# Side-chain swaps in a minibinder against a Luteibacter DUF2188 protein

The target was the DUF2188 domain-containing protein from Luteibacter: MAQVRIYVMYPAHNTRTWHVSINGRDGESYTDGLVALHAACERARVMEEMGDDVTVMQEDAAGAWHIVRE

The starting minibinder, and first baseline, was: SKRKEKIKKIIEALRKKYILGEEVEEKFSDEEIFEVSQNLSPEEYEEVMKVLLAILKIRKKSAEYRKLAIKILKSKYENLRKMAIYNLLIRLLN

All structures and binding effects described here were computed, not measured.

1. The first mutant changed binder lysine 61 to tyrosine and leucine 80 to valine. Lys61, in a loop, had no lasting target contact, while Leu80, on helix 5, lay against target Leu37, Cys41 and Val68. Predicted affinity fell sharply. Tyr61 also stayed clear of the target, and Val80 kept the backbone hydrogen bond with Val68 but no longer reached Leu37. The shorter side chain was the likelier cause, though neither swap was tested alone.

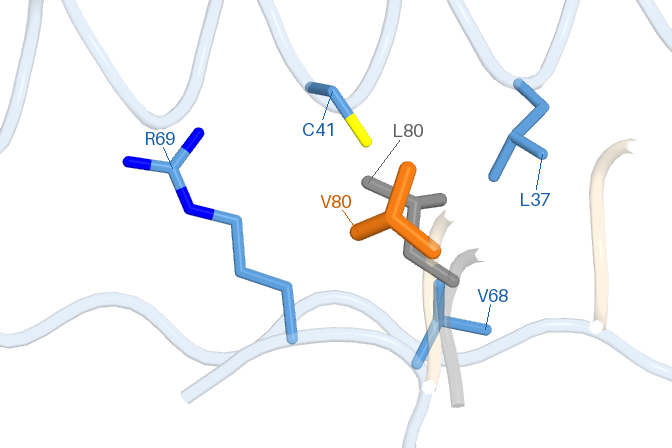
Leucine 80 to valine, with the old side chain in gray, the new one in orange, and target Leu37, Cys41, Val68 and Arg69 in blue. Only one of the repeated predictions is pictured each time, with dashes for its possible hydrogen bonds; the text follows the consensus of the predictions, so the two can differ.

2. Changing binder arginine 91 to glutamate replaced a helix 5 residue that formed a salt bridge with target Asp32. The mutant came out far behind the baseline in the prediction. Glu91 placed a negative charge beside Asp32, probably turning attraction into repulsion.

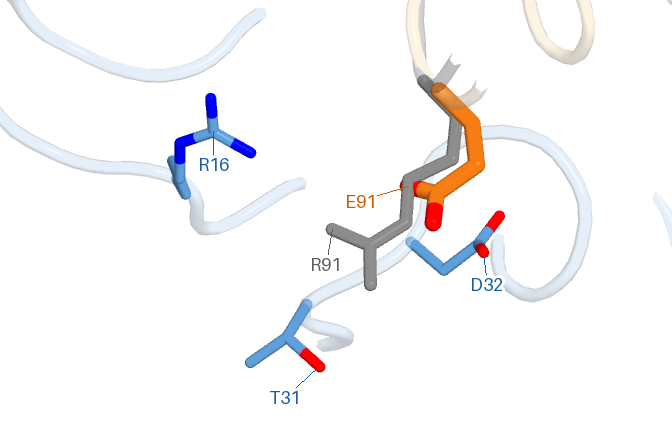
Arginine 91 to glutamate, with target Arg16, Thr31 and Asp32.

3. On binder helix 2, the swap was phenylalanine 34 to proline, where the ring had rested on target Asp60 and His66. Predicted binding was stronger, and this became the baseline. Pro34 kept the Asp60 contact and binder Gln38 took over at His66, although some packing against target Val35 and Leu37 was lost. A smaller residue may have let the helix settle differently.

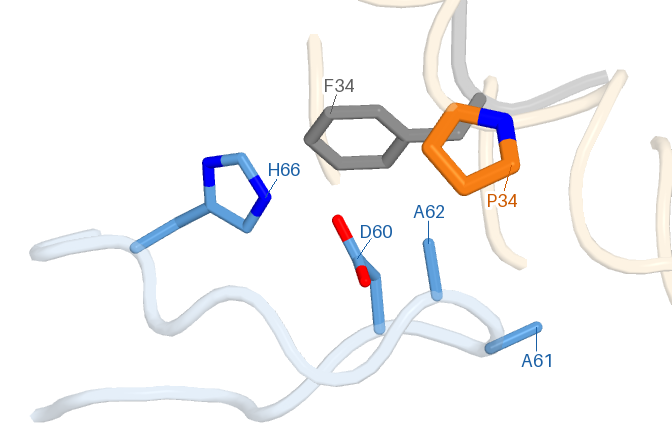
Phenylalanine 34 to proline, with target Asp60, Ala61, Ala62 and His66.

4. Binder arginine 91 to glutamate was tried on the Pro34 baseline, where the arginine both touched target Asp32 and paired with its charge. The swap was computed to be unfavorable. Glu91 again sat near Asp32, and the repulsion presumably outweighed gains elsewhere, such as binder Met83 reaching target Leu37.

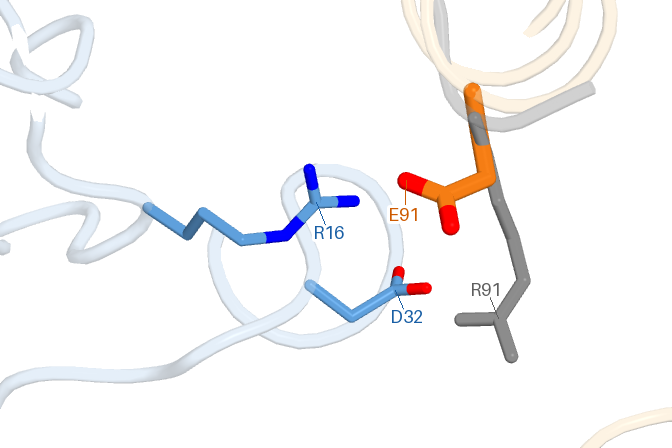
Arginine 91 to glutamate, with target Arg16 and Asp32.

5. The next mutant took binder arginine 91 to aspartate, replacing the same partner of target Asp32. Predicted affinity fell. The shorter acid still lay close to Asp32, suggesting that trimming the side chain did not relieve the conflict of charges.

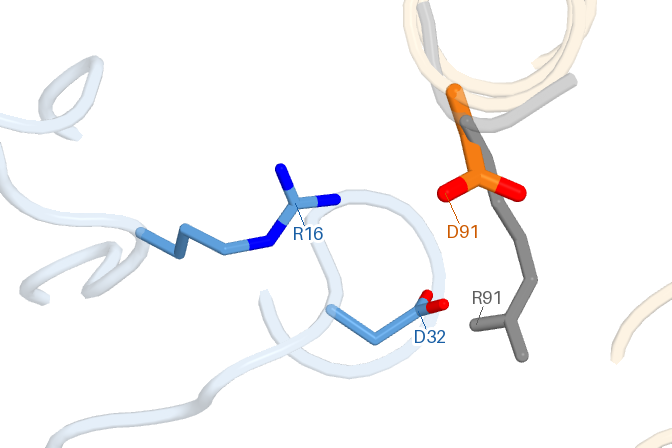
Arginine 91 to aspartate, with target Arg16 and Asp32.

6. Binder alanine 84 to glycine altered a helix 5 residue that only grazed target Leu34 and Leu37. This was a much poorer predicted binder, and it could not be placed reliably on the target. Such light contacts hardly explained the result. Glycine's flexibility may have destabilized a helix that carried much of the interface.

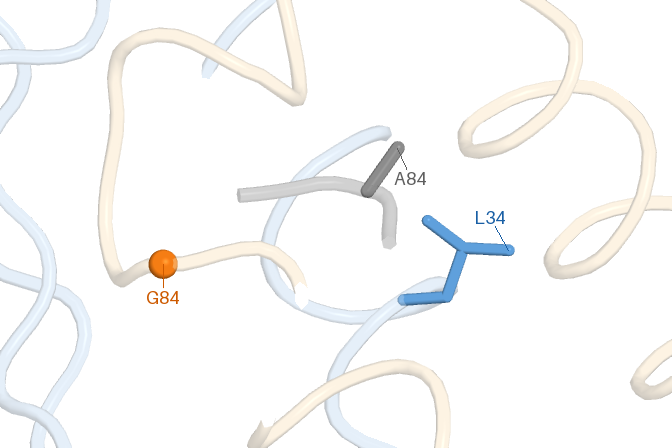
Alanine 84 to glycine, overlaid on the baseline's pose, with target Leu34.

7. Two binder swaps came together: glutamate 31 to phenylalanine and asparagine 87 to tyrosine. Glu31 had brushed target Ala61 and Ala62, while Asn87 sat against target Gly33 and Leu34 and hydrogen-bonded to Gln58. Predicted binding was far weaker, with no trustworthy bound arrangement. Tyrosine may have been too bulky for the asparagine's niche, but its effect could not be separated from the phenylalanine's.

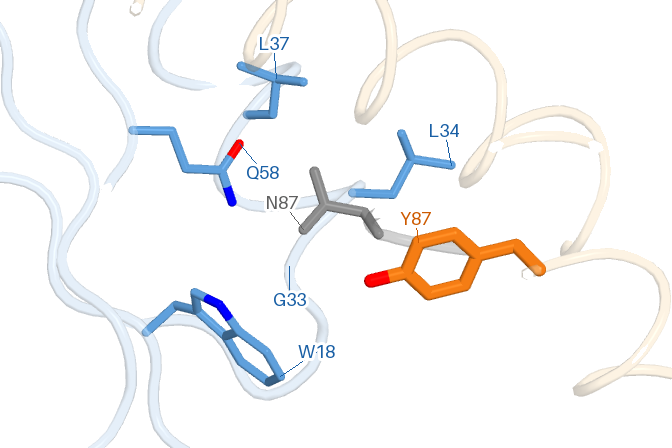
Asparagine 87 to tyrosine, overlaid on the baseline's pose, with target Trp18, Gly33, Leu34, Leu37 and Gln58.

8. This mutant combined binder proline 34 to lysine with tyrosine 65 to aspartate. Pro34 had touched target Asp60, and Tyr65, on helix 4, had covered target Asp32 and Val35, hydrogen-bonding to the former. The pair was computed to be highly unfavorable, and the binder's position became uncertain. Trading an aromatic ring for an acid near Asp32 was a plausible cause, though the lysine may have contributed.

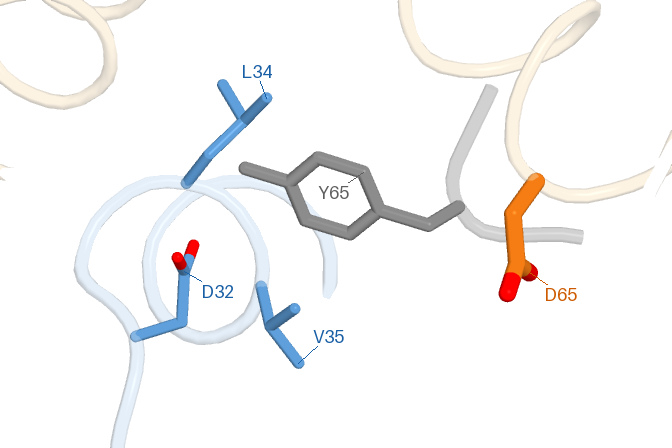
Tyrosine 65 to aspartate, overlaid on the baseline's pose, with target Asp32, Leu34 and Val35.

9. Binder leucine 68 to isoleucine reshaped a helix 4 side chain that leaned on target Leu34 and His38. The mutant came out ahead in the prediction, so Ile68 joined Pro34 in the baseline. The isoleucine retained only His38, and the contacts did not explain the gain.

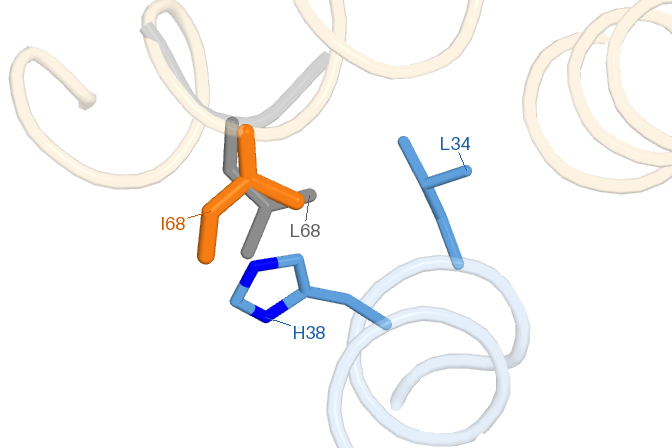
Leucine 68 to isoleucine, with target Leu34 and His38.

10. With Ile68 in place, binder arginine 91 to glutamate was tested again, the arginine still bridging to target Asp32. Predicted affinity fell steeply. Glu91 once more faced a like charge, and the consistent direction across baselines pointed to a preference for positive charge here.

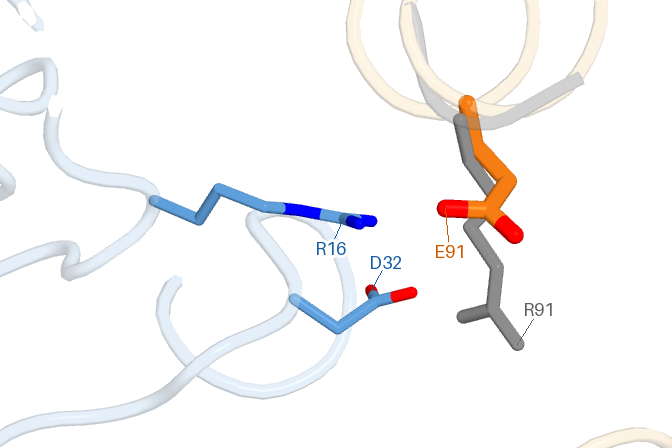
Arginine 91 to glutamate, with target Arg16 and Asp32.

11. Swapping binder proline 34 to serine revisited the contact with target Asp60. Predicted binding was essentially unchanged, and the baseline kept proline. Ser34 still touched Asp60 and added a hydrogen bond to it, while contacts elsewhere came and went. The position seemed to accept either small residue, perhaps because an exposed hydrogen bond gains little over bonding to water.

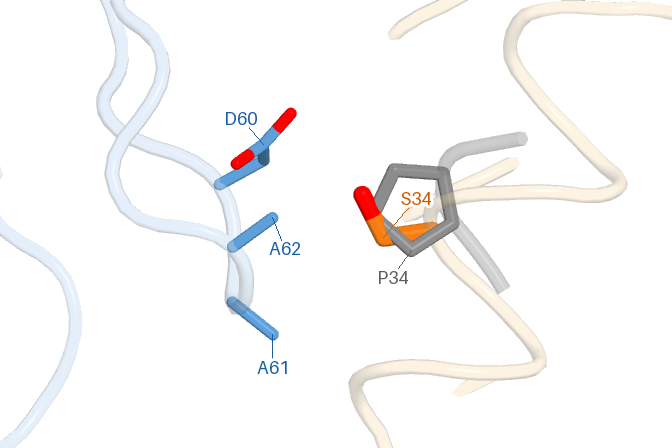
Proline 34 to serine, with target Asp60, Ala61 and Ala62.

12. Binder methionine 83 to arginine changed a helix 5 residue nestled against target Gln58, His66 and Val68. The result was a far poorer predicted binder. Arg83 touched Leu37, His66 and Val68 but no longer Gln58. Holding a charge in this partly hydrophobic patch without a salt bridge was probably costly.

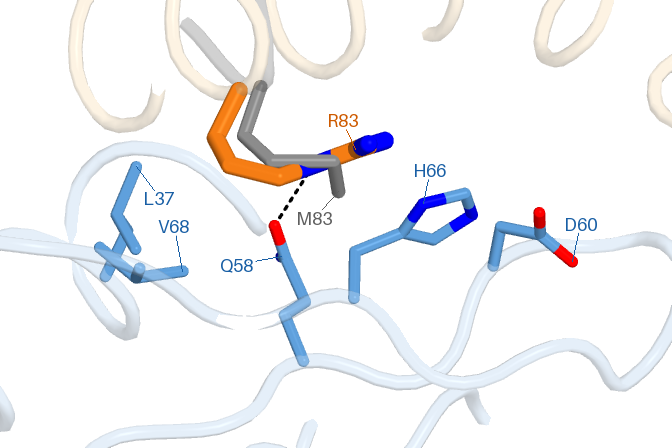
Methionine 83 to arginine, with target Leu37, Gln58, Asp60, His66 and Val68.

13. The swap of binder asparagine 87 to lysine replaced the amide that met target Gly33 and Leu34 and bonded to Gln58. Predicted binding was much weaker, and no dependable placement emerged. This single swap suggested that the site suited a compact, neutral side chain, consistent with the earlier mutant containing Tyr87.

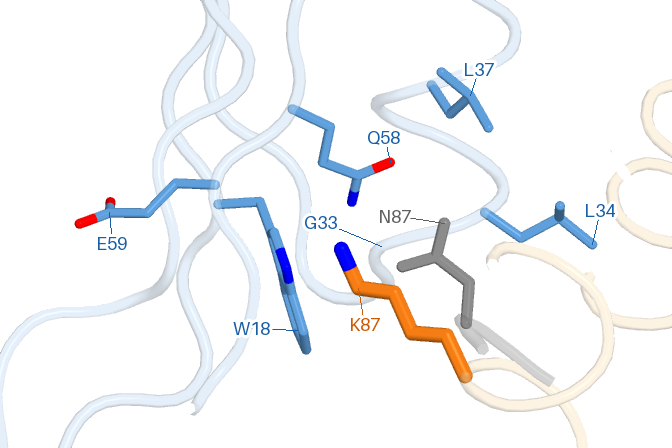
Asparagine 87 to lysine, overlaid on the baseline's pose, with target Trp18, Gly33, Leu34, Leu37, Gln58 and Glu59.

14. Binder proline 34 to lysine was now paired with asparagine 79 to glutamate. Pro34 had rested on target Asp60, while Asn79 had touched target Val68 and hydrogen-bonded to the backbone of Ile67. The mutant came out far behind in the prediction. Lys34 made a salt bridge with Asp60, but Glu79 lost the backbone bond and kept only faint contact. Glutamate cannot donate a hydrogen bond as asparagine does, which may explain the result. However, both mutants containing Lys34 fared badly, so the lysine remained suspect too.

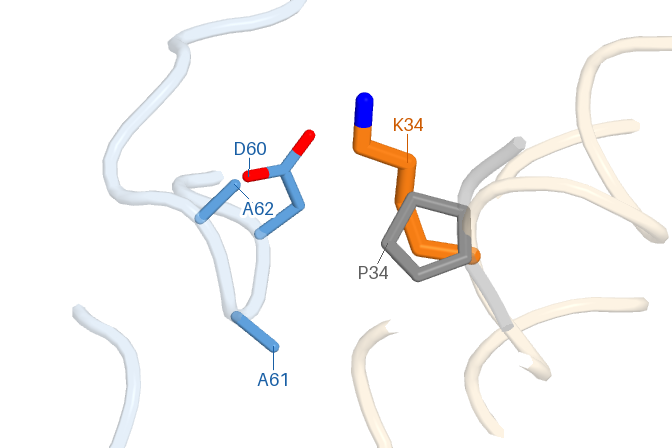
Proline 34 to lysine, with target Asp60, Ala61 and Ala62.

15. Another mutant joined binder glutamate 31 to isoleucine with tyrosine 86 to arginine. Glu31 had skimmed target Ala61 and Ala62, and Tyr86 had lain on target Asp60 while hydrogen-bonding to the Ala61 backbone. The combination was computed to be strongly unfavorable. Ile31 made little contact, and Arg86 gained a salt bridge with Asp60 and a hydrogen bond to target His66. Meanwhile, binder Pro34, Gln38 and Ile90 lost their packing. The new polar bonds may not have repaid the lost fit, though neither swap was isolated.

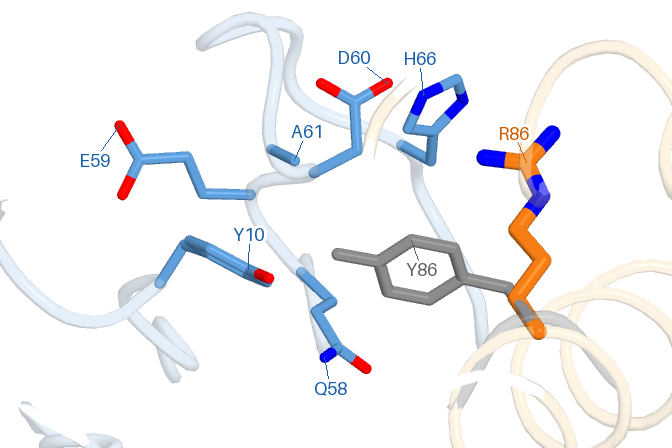
Tyrosine 86 to arginine, with target Tyr10, Gln58, Glu59, Asp60, Ala61 and His66.

16. Binder isoleucine 72 to leucine came with tyrosine 77 to arginine. Ile72, on helix 4, had pressed against target Leu34 and His38, while Tyr77, in a loop, scarcely reached target Val68. Predicted affinity rose, and both swaps entered the baseline. Leu72 kept the same partners, binder Ile68 reached target Leu34, and Arg77 lay against target Arg69 despite their like charges. Binder Asn79 and Leu80 lost their packing against Val68. A better fit around Leu34 was one possible reason for the gain, but neither swap could be credited alone.

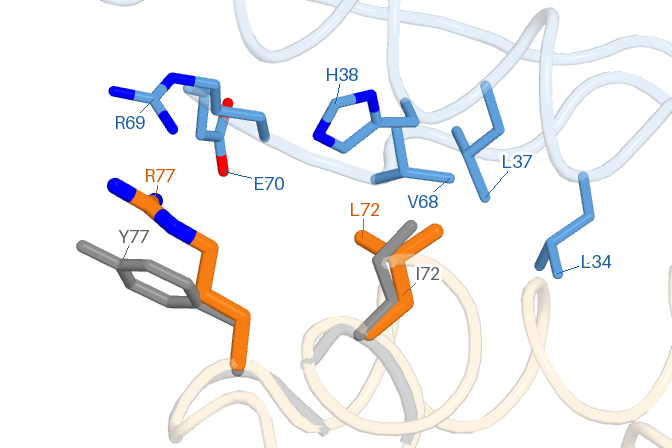
Isoleucine 72 to leucine and tyrosine 77 to arginine, with target Leu34, Leu37, His38, Val68, Arg69 and Glu70.

The best design carried Pro34, Ile68, Leu72 and Arg77. It was a far better predicted binder than the start, with a confidently modelled interface. Its sequence was: SKRKEKIKKIIEALRKKYILGEEVEEKFSDEEIPEVSQNLSPEEYEEVMKVLLAILKIRKKSAEYRKIAIKLLKSKRENLRKMAIYNLLIRLLN

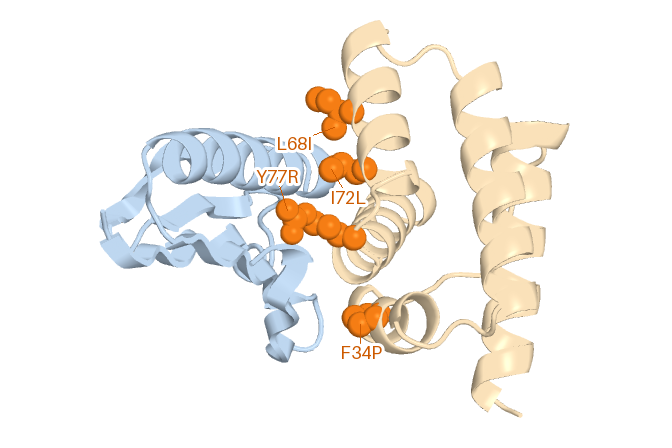
The final complex, with the target in pale blue, the binder in pale orange, and side chains that differ from the start as orange spheres.

The predictions favored an interface carried by binder helices 4 and 5. Hydrophobic side chains suited the target's helical face: binder Ile68 and Leu72 against target Leu34 and His38, and binder Leu80 against target Leu37 and Cys41. Nearby, they preferred uncharged methionine at binder position 83, compact asparagine at 87 to bond with target Gln58, and positive arginine at 91 opposite target Asp32. On binder helix 2, a small residue at 34 fitted beside target Asp60. The hydrogen-bonding binder residues Tyr65, Asn79 and Tyr86 also looked worth keeping, although that evidence came only from paired swaps.

The predictions disfavored acids near target Asp32, arginine at binder position 83, glycine at 84, and long or bulky side chains at 87. A new salt bridge to target Asp60 was not enough when existing packing or backbone hydrogen bonds were lost alongside it.